Side-chain replacements in a nanobody modelled against a PaaI family thioesterase

The target was a PaaI family thioesterase from Coriobacteriia, and the sequence used may represent one domain of the protein. The site was a surface formed mainly by beta strands, bordered by a helix and loops, with hydrophobic side chains set among charged ones. All structures were generated by a model, and all effects on binding were predicted from them rather than measured.

Target sequence: MREDATLEEVQKKFANDHFASDVVGVRIVEASKGHAICELDVEDRLRNEKGGIMGGAIFTLADFAIVAASAIGQEASVSVNINIEFMSATKGDKLIAEASVDKEGRHLAFYNCFVKDSLGRPIARVTATVMHVA

Starting nanobody, 120 residues: EVQLVESGGGLVQPGGSLRLSCTTSTSGVIIFLNGWYRQAPGKQRELVASILRHGTTRYADSMKGRFTISRDNARNTVFLEMNNLTTEDTAVYYCNALARPGDPLVDYYWGQGTQVTVSS

Computed backbone of the complex, before any changes:
């Protein structure tokens, strides 16, 4: 994706990720090279039988933010490793993921992503290694 | 700290219109998203509309062209134009912002709310 891609172009491209966009419901709020903010509405369909938000939904939110941030200014990339630590239960009505590049190399990039809820609770922390394949 | 002040609420008859305003008093803050929410007595707070920094809008299905969100970036003010109001629109209306005032992470900030009452 071009380094100077607009938010609308990023949103249109990633709307084709139907699992993240349509099934889970992740939205891109901001995206630029090495940085992205995504949000997710907390809805009952995302809850497990105990009432907690499924870890997979939180993971998808964070992964989508990392993918959006790492795709800008890169021809093709793949995630090699993603680690997530779930710190607190979600209590707010929204989740926010903010992804930031820690180190951009020629072949590998290293990302962090923090997930908070709309009450400011620290929900998850994520680290990722992204490989540039082209 | 991000501070949000709503105004424009009040009492209106069915079929009437109101314009809500929400001003961010903190200068120099980047606001990525503004939203309007409402909460009727005994109900959960629900999204009415939201607008991204770059102008993309989102509306709850039940608002169906009656409500319009807009933003004046020069004044750090977001508006909600509400037309053809019914008693079902009676609620406290809240604005919010997703912003980064000095913390490395974004967060949501909420106003105190403004009452809208639609009654004969």
């Amino acid at each position: 994706m071009r380094e100077d891609a607009t938010l609308e172009e990023v949103q249109k491209k990633f709307a084709n990720d139907h699992f993240a966009s349509d099934v889970v419901g992740v939205r891109i709020v901001e995206a630029s090279k090495g940085h992205a903010i995504c949000e997710l509405d907390v809805e009952d369909r995302l809850r497990n039988e105990k009432g907690g938000i499924m870890g997979g939904a939180i993971f998808t939110l964070a992964d989508f933010a990392i993918v959006a941030a790492s795709a800008i200014g890169q021809e093709a990339s793949v995630s090699v490793n993603i680690n997530i630590e779930f710190m607190s239960a979600t209590k707010g009505d929204k989740l926010i993921a903010e992804a930031s590049v820690d180190k951009e190399g020629r072949h590998l990039a290293f990302y962090n992503c923090f997930v908070k809820d709309s009450l400011g609770r620290p929900i998850a922390r994520v680290t990722a290694t992204v490989m540039h394949v082209a | 700290e991000v501070q949000l002040v709503e105004s424009g609420g009040g009492l209106v008859q069915p079929g009437g219109s109101l314009r809500l305003s929400c001003t961010t008093s903190t200068s120099g803050v980047i606001i990525f998203l503004n939203g309007w929410y409402r909460q009727a007595p005994g109900k959960q707070r629900e999204l009415v509309a939201s607008i991204l920094r770059h102008g993309t809008t989102r509306y709850a299905d039940s608002m169906k062209g009656r409500f319009t969100i807009s933003r004046d970036n020069a004044r750090n003010t977001v508006f909600l134009e509400m037309n053809n109001l019914t008693t079902e629109d009676t609620a406290v209306y809240y604005c919010n912002a997703l912003a980064r005032p000095g913390d490395p992470l974004v967060d949501y900030y909420w106003g105190q709310g403004t009452q809208v009452t639609v009654s004969s």

Residues are numbered sequentially along each chain, not by an antibody scheme. The nanobody met the site with its three binding loops (CDR1 to CDR3) and with framework residues Y37 and R45, which contacted target K94 and D93, respectively. Each step altered the incumbent, the best design up to that point, and was compared with it.

Step 1 combined I31T in CDR1 with T56N in CDR2. I31 had no stable target contact, and T56 only grazed target Q11. Predicted binding was much weaker, and the pair was dropped. The variant could not be placed reliably on the target, and the sparse original contacts did not explain the loss.

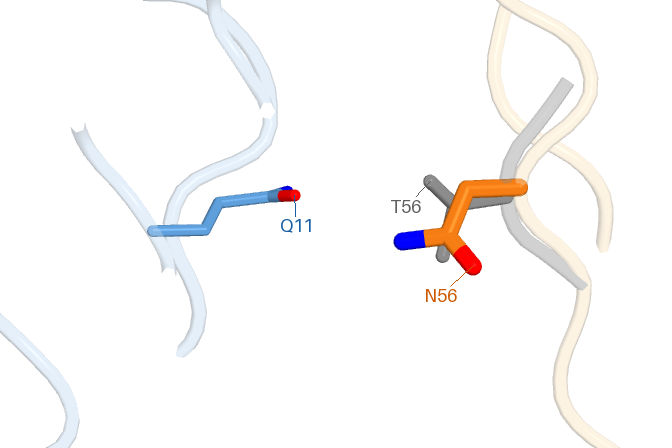
T56N near target Q11, overlaid on the earlier pose, with the old side chain gray, the new one orange and target residues blue. Throughout, dashed lines are the polar contacts of just the one model drawn; the description keeps to bonds found in a majority of the models.

Step 2 made the replacement R53K in CDR2, where arginine formed a salt bridge with target E30. The change was expected to reduce affinity and was not kept. No reliable binding geometry emerged. Lysine retains the charge, so the longer reach or forked hydrogen-bonding group of arginine may have mattered.

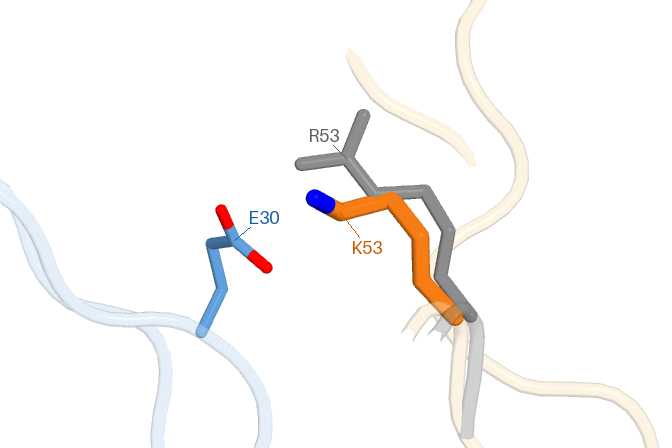
R53K beside target E30, overlaid on the earlier pose.

In step 3, P104E replaced a CDR3 proline that lay in marginal contact with target E98. Predicted binding was stronger, and the variant became the incumbent. E104 made no persistent target contact, so any benefit was probably indirect, perhaps through the loop shapes available without proline.

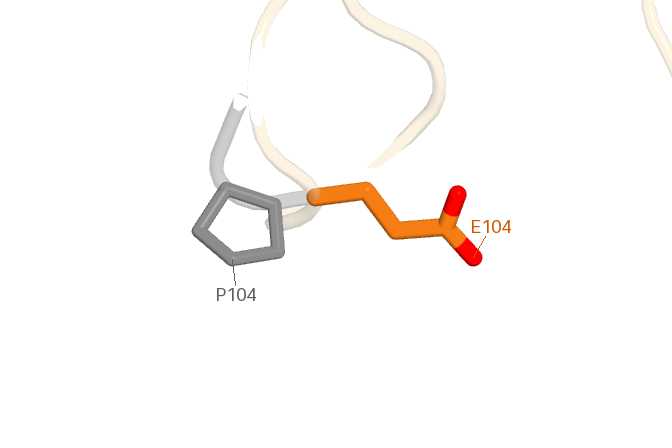
P104E, with no target residue near enough to be drawn.

Step 4 introduced L52V at a CDR2 position that packed against target V29. Predicted affinity was essentially unchanged, and leucine was retained. Valine contacted target L7 as well as V29, and binder T56 gained a hydrogen bond to target Q11, but binder L33 lost its contact with V29. These shifts may have offset one another.

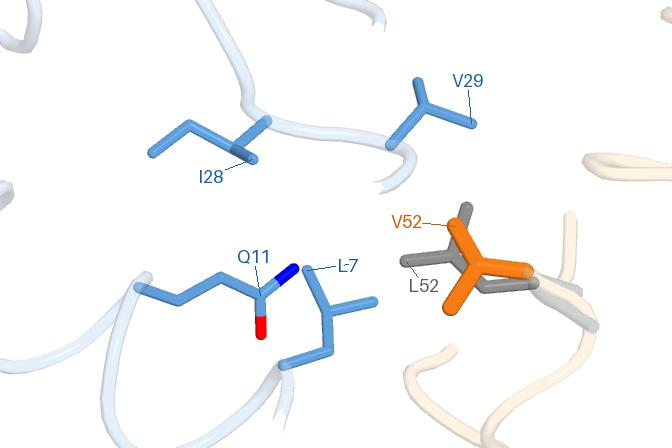
L52V with target L7, Q11, I28 and V29.

Step 5 paired H54I in CDR2 with Y108W in CDR3. H54 rested against target L7, while Y108 hydrogen-bonded to target E39 and lay against K94, I96 and S118. The pair was expected to reduce affinity sharply and was discarded. The model found no dependable arrangement for the complex. Tryptophan is bulkier than tyrosine and lacks its hydroxyl, but the loss could not be assigned to either replacement.

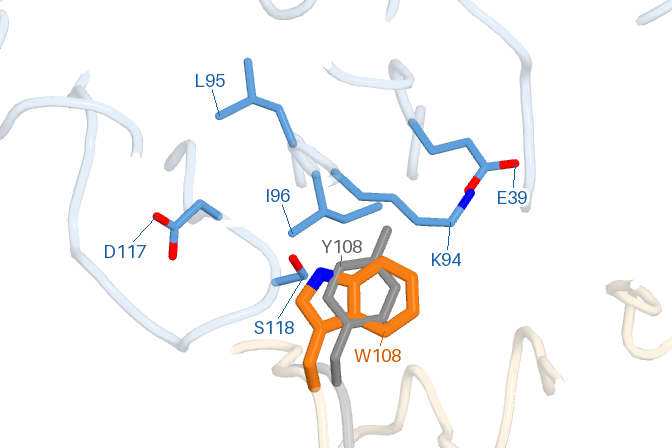
Y108W with target E39, K94, L95, I96, D117 and S118.

Step 6 tested L33Q in CDR1, where leucine packed against target V29. This replacement was expected to enhance affinity and was carried forward. Q33 formed a hydrogen bond with target E39. Its amide probably suited this border between hydrophobic and charged surface, since it could satisfy a carboxylate that leucine could not.

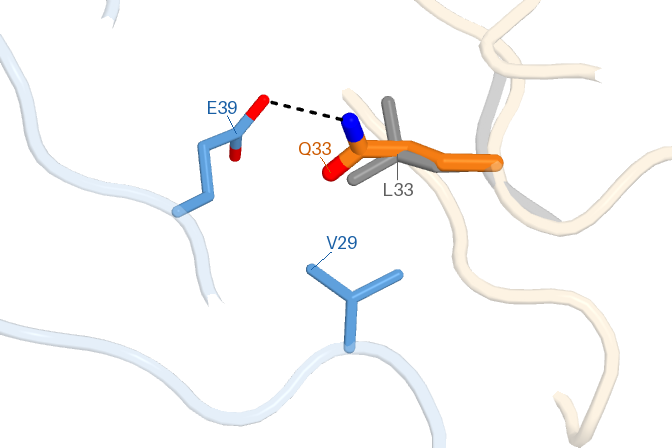
L33Q with target V29 and E39.

Step 7 combined L52T with the CDR3 replacement D107S. L52 contacted target V29, and D107 formed a salt bridge with target K116. The variant had stronger predicted binding and took over as the incumbent. T52 packed against both L7 and V29, while S107 held K116 through a hydrogen bond. Elsewhere, binder Q33 settled against target V29, and binder H54 and T56 gained hydrogen bonds to target E30 and Q11, respectively. A smaller residue at position 52 may have let CDR2 sit closer, although valine there had brought no gain, and neither replacement was tested alone.

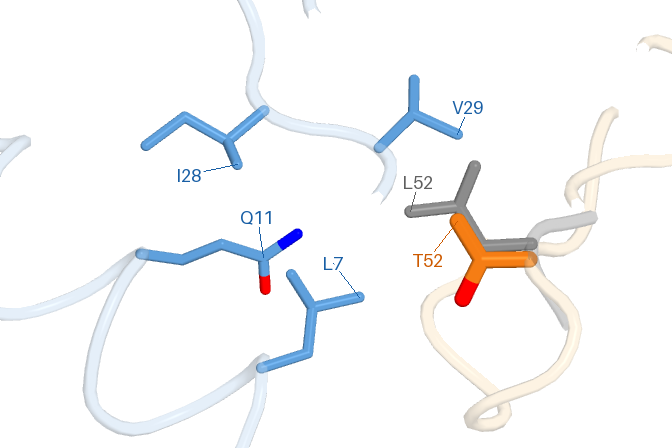
L52T with target L7, Q11, I28 and V29.

In step 8, F32H in CDR1 accompanied R100Y in CDR3. F32 lay against target E30 and I37, and R100 formed a hydrogen bond with target H35 and a salt bridge with E98. Predicted binding weakened markedly, so the incumbent stood. The variant's position on the target was uncertain. A more polar ring over I37 or the loss of the charge facing E98 could each have contributed.

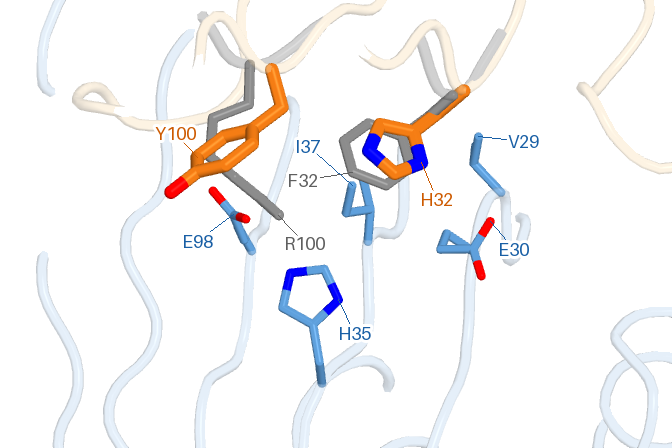
F32H and R100Y with target V29, E30, H35, I37 and E98.

Step 9 made the replacement Y108F, removing the hydroxyl from the tyrosine that bonded to target E39 and covered K94, I96 and S118. Predicted binding was weaker, and tyrosine was kept. Phenylalanine preserved the packing and also reached target D117, but the bond to E39 was gone. Binder Q33 and W110 gained hydrogen bonds to target K94 and the S118 backbone, respectively, whereas binder Q33, Y37 and T52 lost their packing against target V29, K94 and L7, respectively. The hydroxyl probably helped to fix the alignment of the wider interface.

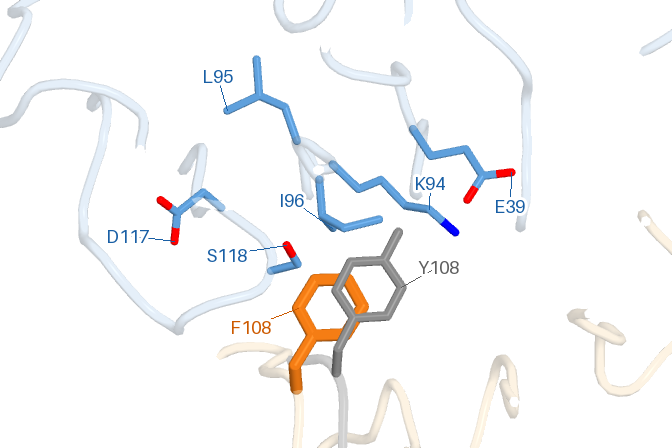
Y108F with target E39, K94, L95, I96, D117 and S118.

Step 10 applied R100T to the arginine that engaged target H35 and E98. A large reduction in affinity was expected, and the replacement was rejected. T100 had no lasting contact with the target. The short, neutral side chain could probably neither reach H35 nor substitute for the charge pairing with E98.

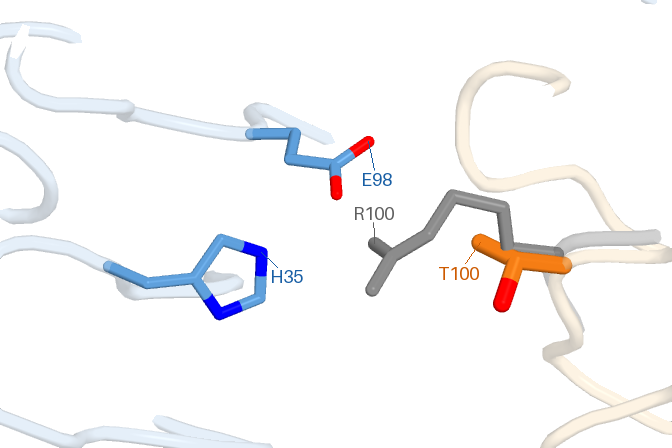
R100T with target H35 and E98.

Step 11 combined T57L in CDR2 with P101K in CDR3, at positions that had no stable target contact. Together they were expected to enhance affinity, and both entered the incumbent. Neither new side chain engaged the target consistently, so the contacts did not account for the gain or show which replacement produced it.

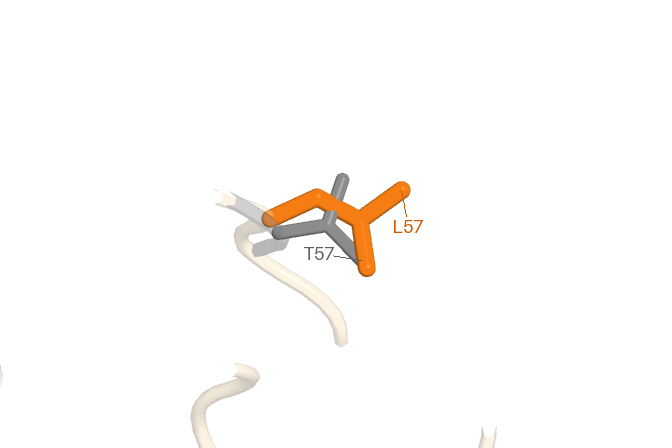
T57L, with no target residue within drawing range.

Step 12 joined R100Y with Y108M. R100 bonded to target H35 and E98, while Y108 bonded to E39 and packed against K94, I96 and S118. Binding was predicted to be far weaker, and both original residues stayed. No trustworthy complex was obtained. The result was consistent with the earlier single replacements, since the arginine charge and tyrosine hydroxyl were now both absent.

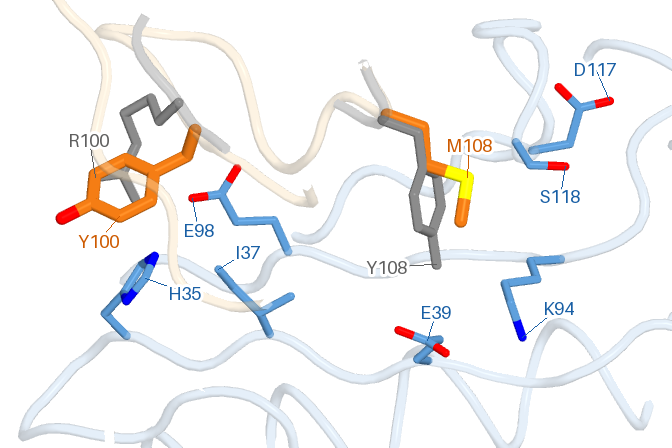
Y108M and R100Y, overlaid on the earlier pose, with target H35, I37, E39, K94, E98, D117 and S118.

In step 13, V106L enlarged a CDR3 residue that packed against target I37 and E98 and made a backbone hydrogen bond with E98. Little change in affinity was expected, and valine remained. Leucine extended the packing to target I96, and the backbone bond switched to K116, while binder L98 lost contact with target V29. The site appeared to accommodate either aliphatic residue by exchanging contacts.

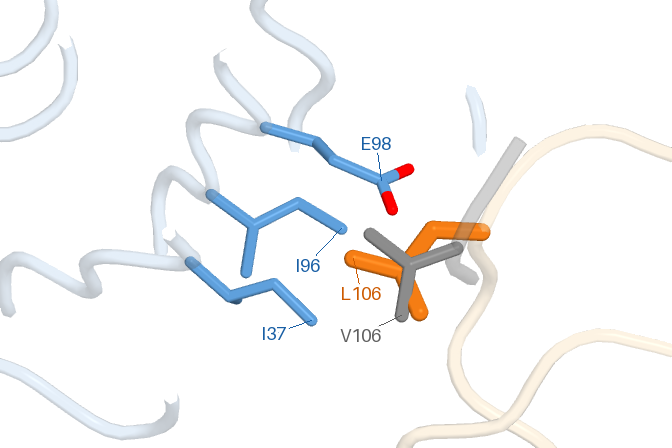
V106L with target I37, I96 and E98.

Step 14 introduced R53E at the arginine paired with target E30. Predicted binding was substantially weaker, and the incumbent was unchanged. E53 placed a negative charge close to E30, and binder T52 lost its packing against target V29. Repulsion in place of a salt bridge probably displaced CDR2, which would explain a larger penalty than that seen with lysine.

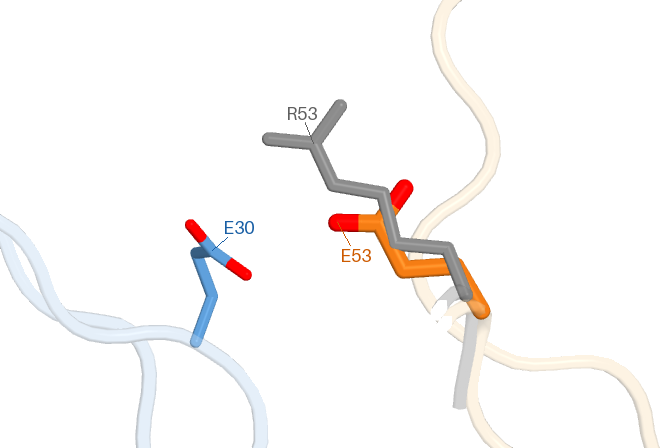
R53E beside target E30.

Step 15 paired L105I with Y108Q in CDR3. L105 packed against target F114 and K116, and Y108 spanned E39, K94, I96 and S118. The combination was expected to reduce affinity greatly and was set aside. The model could not position the variant with confidence. Glutamine can donate hydrogen bonds but lacks the broad ring that covered I96, although the altered branching at position 105 may also have contributed.

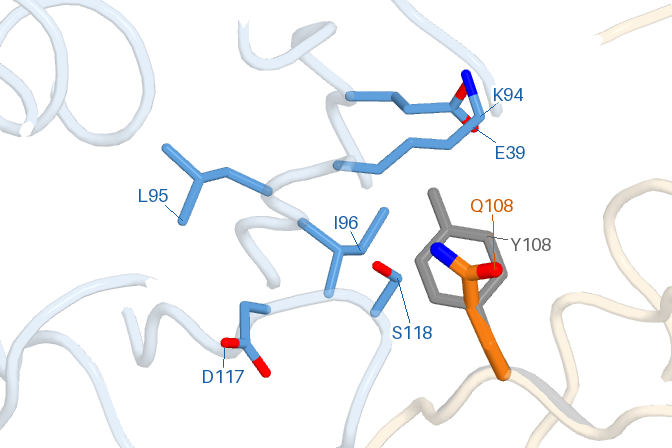
Y108Q, overlaid on the earlier pose, with target E39, K94, L95, I96, D117 and S118.

Step 16 combined F32N with R58W in CDR2. F32 packed against target E30 and I37. R58 formed a salt bridge with target D41 and lay against R27, close to the like charges of R27 and K94. The variant showed much weaker predicted binding and was not adopted. N32 only brushed V29, E30 and I37, while W58 kept the contact with R27 but lost the salt bridge. Binder L105 gained packing against target E98, and V106 a backbone hydrogen bond to target K116. These gains and the relief of charge repulsion apparently did not compensate for the losses, whose separate effects were unresolved.

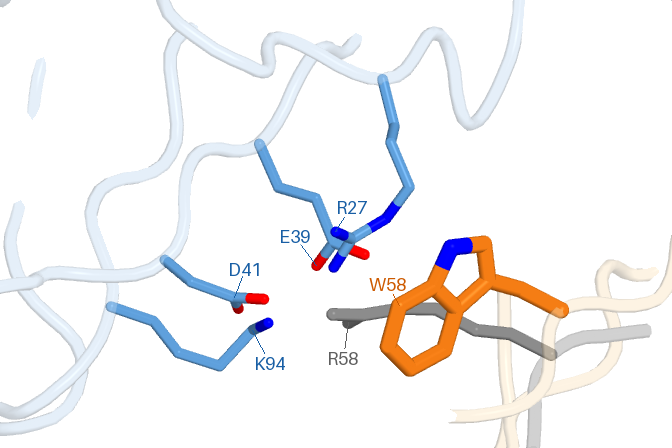
R58W with target R27, E39, D41 and K94.

The best design was the incumbent from step 11, carrying L33Q, L52T, T57L, P101K, P104E and D107S. Its interface was modelled with confidence, and its predicted binding was much stronger than that of the starting nanobody.

Final sequence: EVQLVESGGGLVQPGGSLRLSCTTSTSGVIIFQNGWYRQAPGKQRELVASITRHGTLRYADSMKGRFTISRDNARNTVFLEMNNLTTEDTAVYYCNALARKGDELVSYYWGQGTQVTVSS

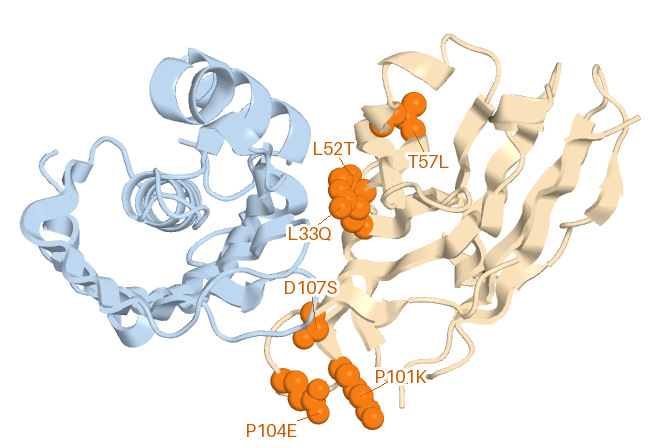
The final complex, with the target pale blue, the binder pale orange and side chains that differ from the start shown as orange spheres.

Overall, the predictions favored a binder that gave the target's glutamates well-placed partners: arginine at position 53 for E30, arginine at 100 for E98 and neighbouring H35, and both Y108 and Q33 as hydrogen-bond donors to E39. Between these polar anchors, binder F32, L98, L105, V106 and the Y108 ring covered the hydrophobic target residues V29, I37, I96 and F114. Position 52 accepted leucine, valine or threonine, and position 106 valine or leucine. Serine sufficed at 107 opposite target K116, at least alongside T52, and the gains from replacements at 57, 101 and 104 had no direct contact explanation.

The predictions disfavored lysine and especially glutamate at position 53, loss of the arginine at 100, and removal of the hydroxyl at 108. Every tested departure from Y108 or F32 gave weaker predicted binding, although the evidence for keeping F32, like that for H54, R58 and L105, came only from paired replacements.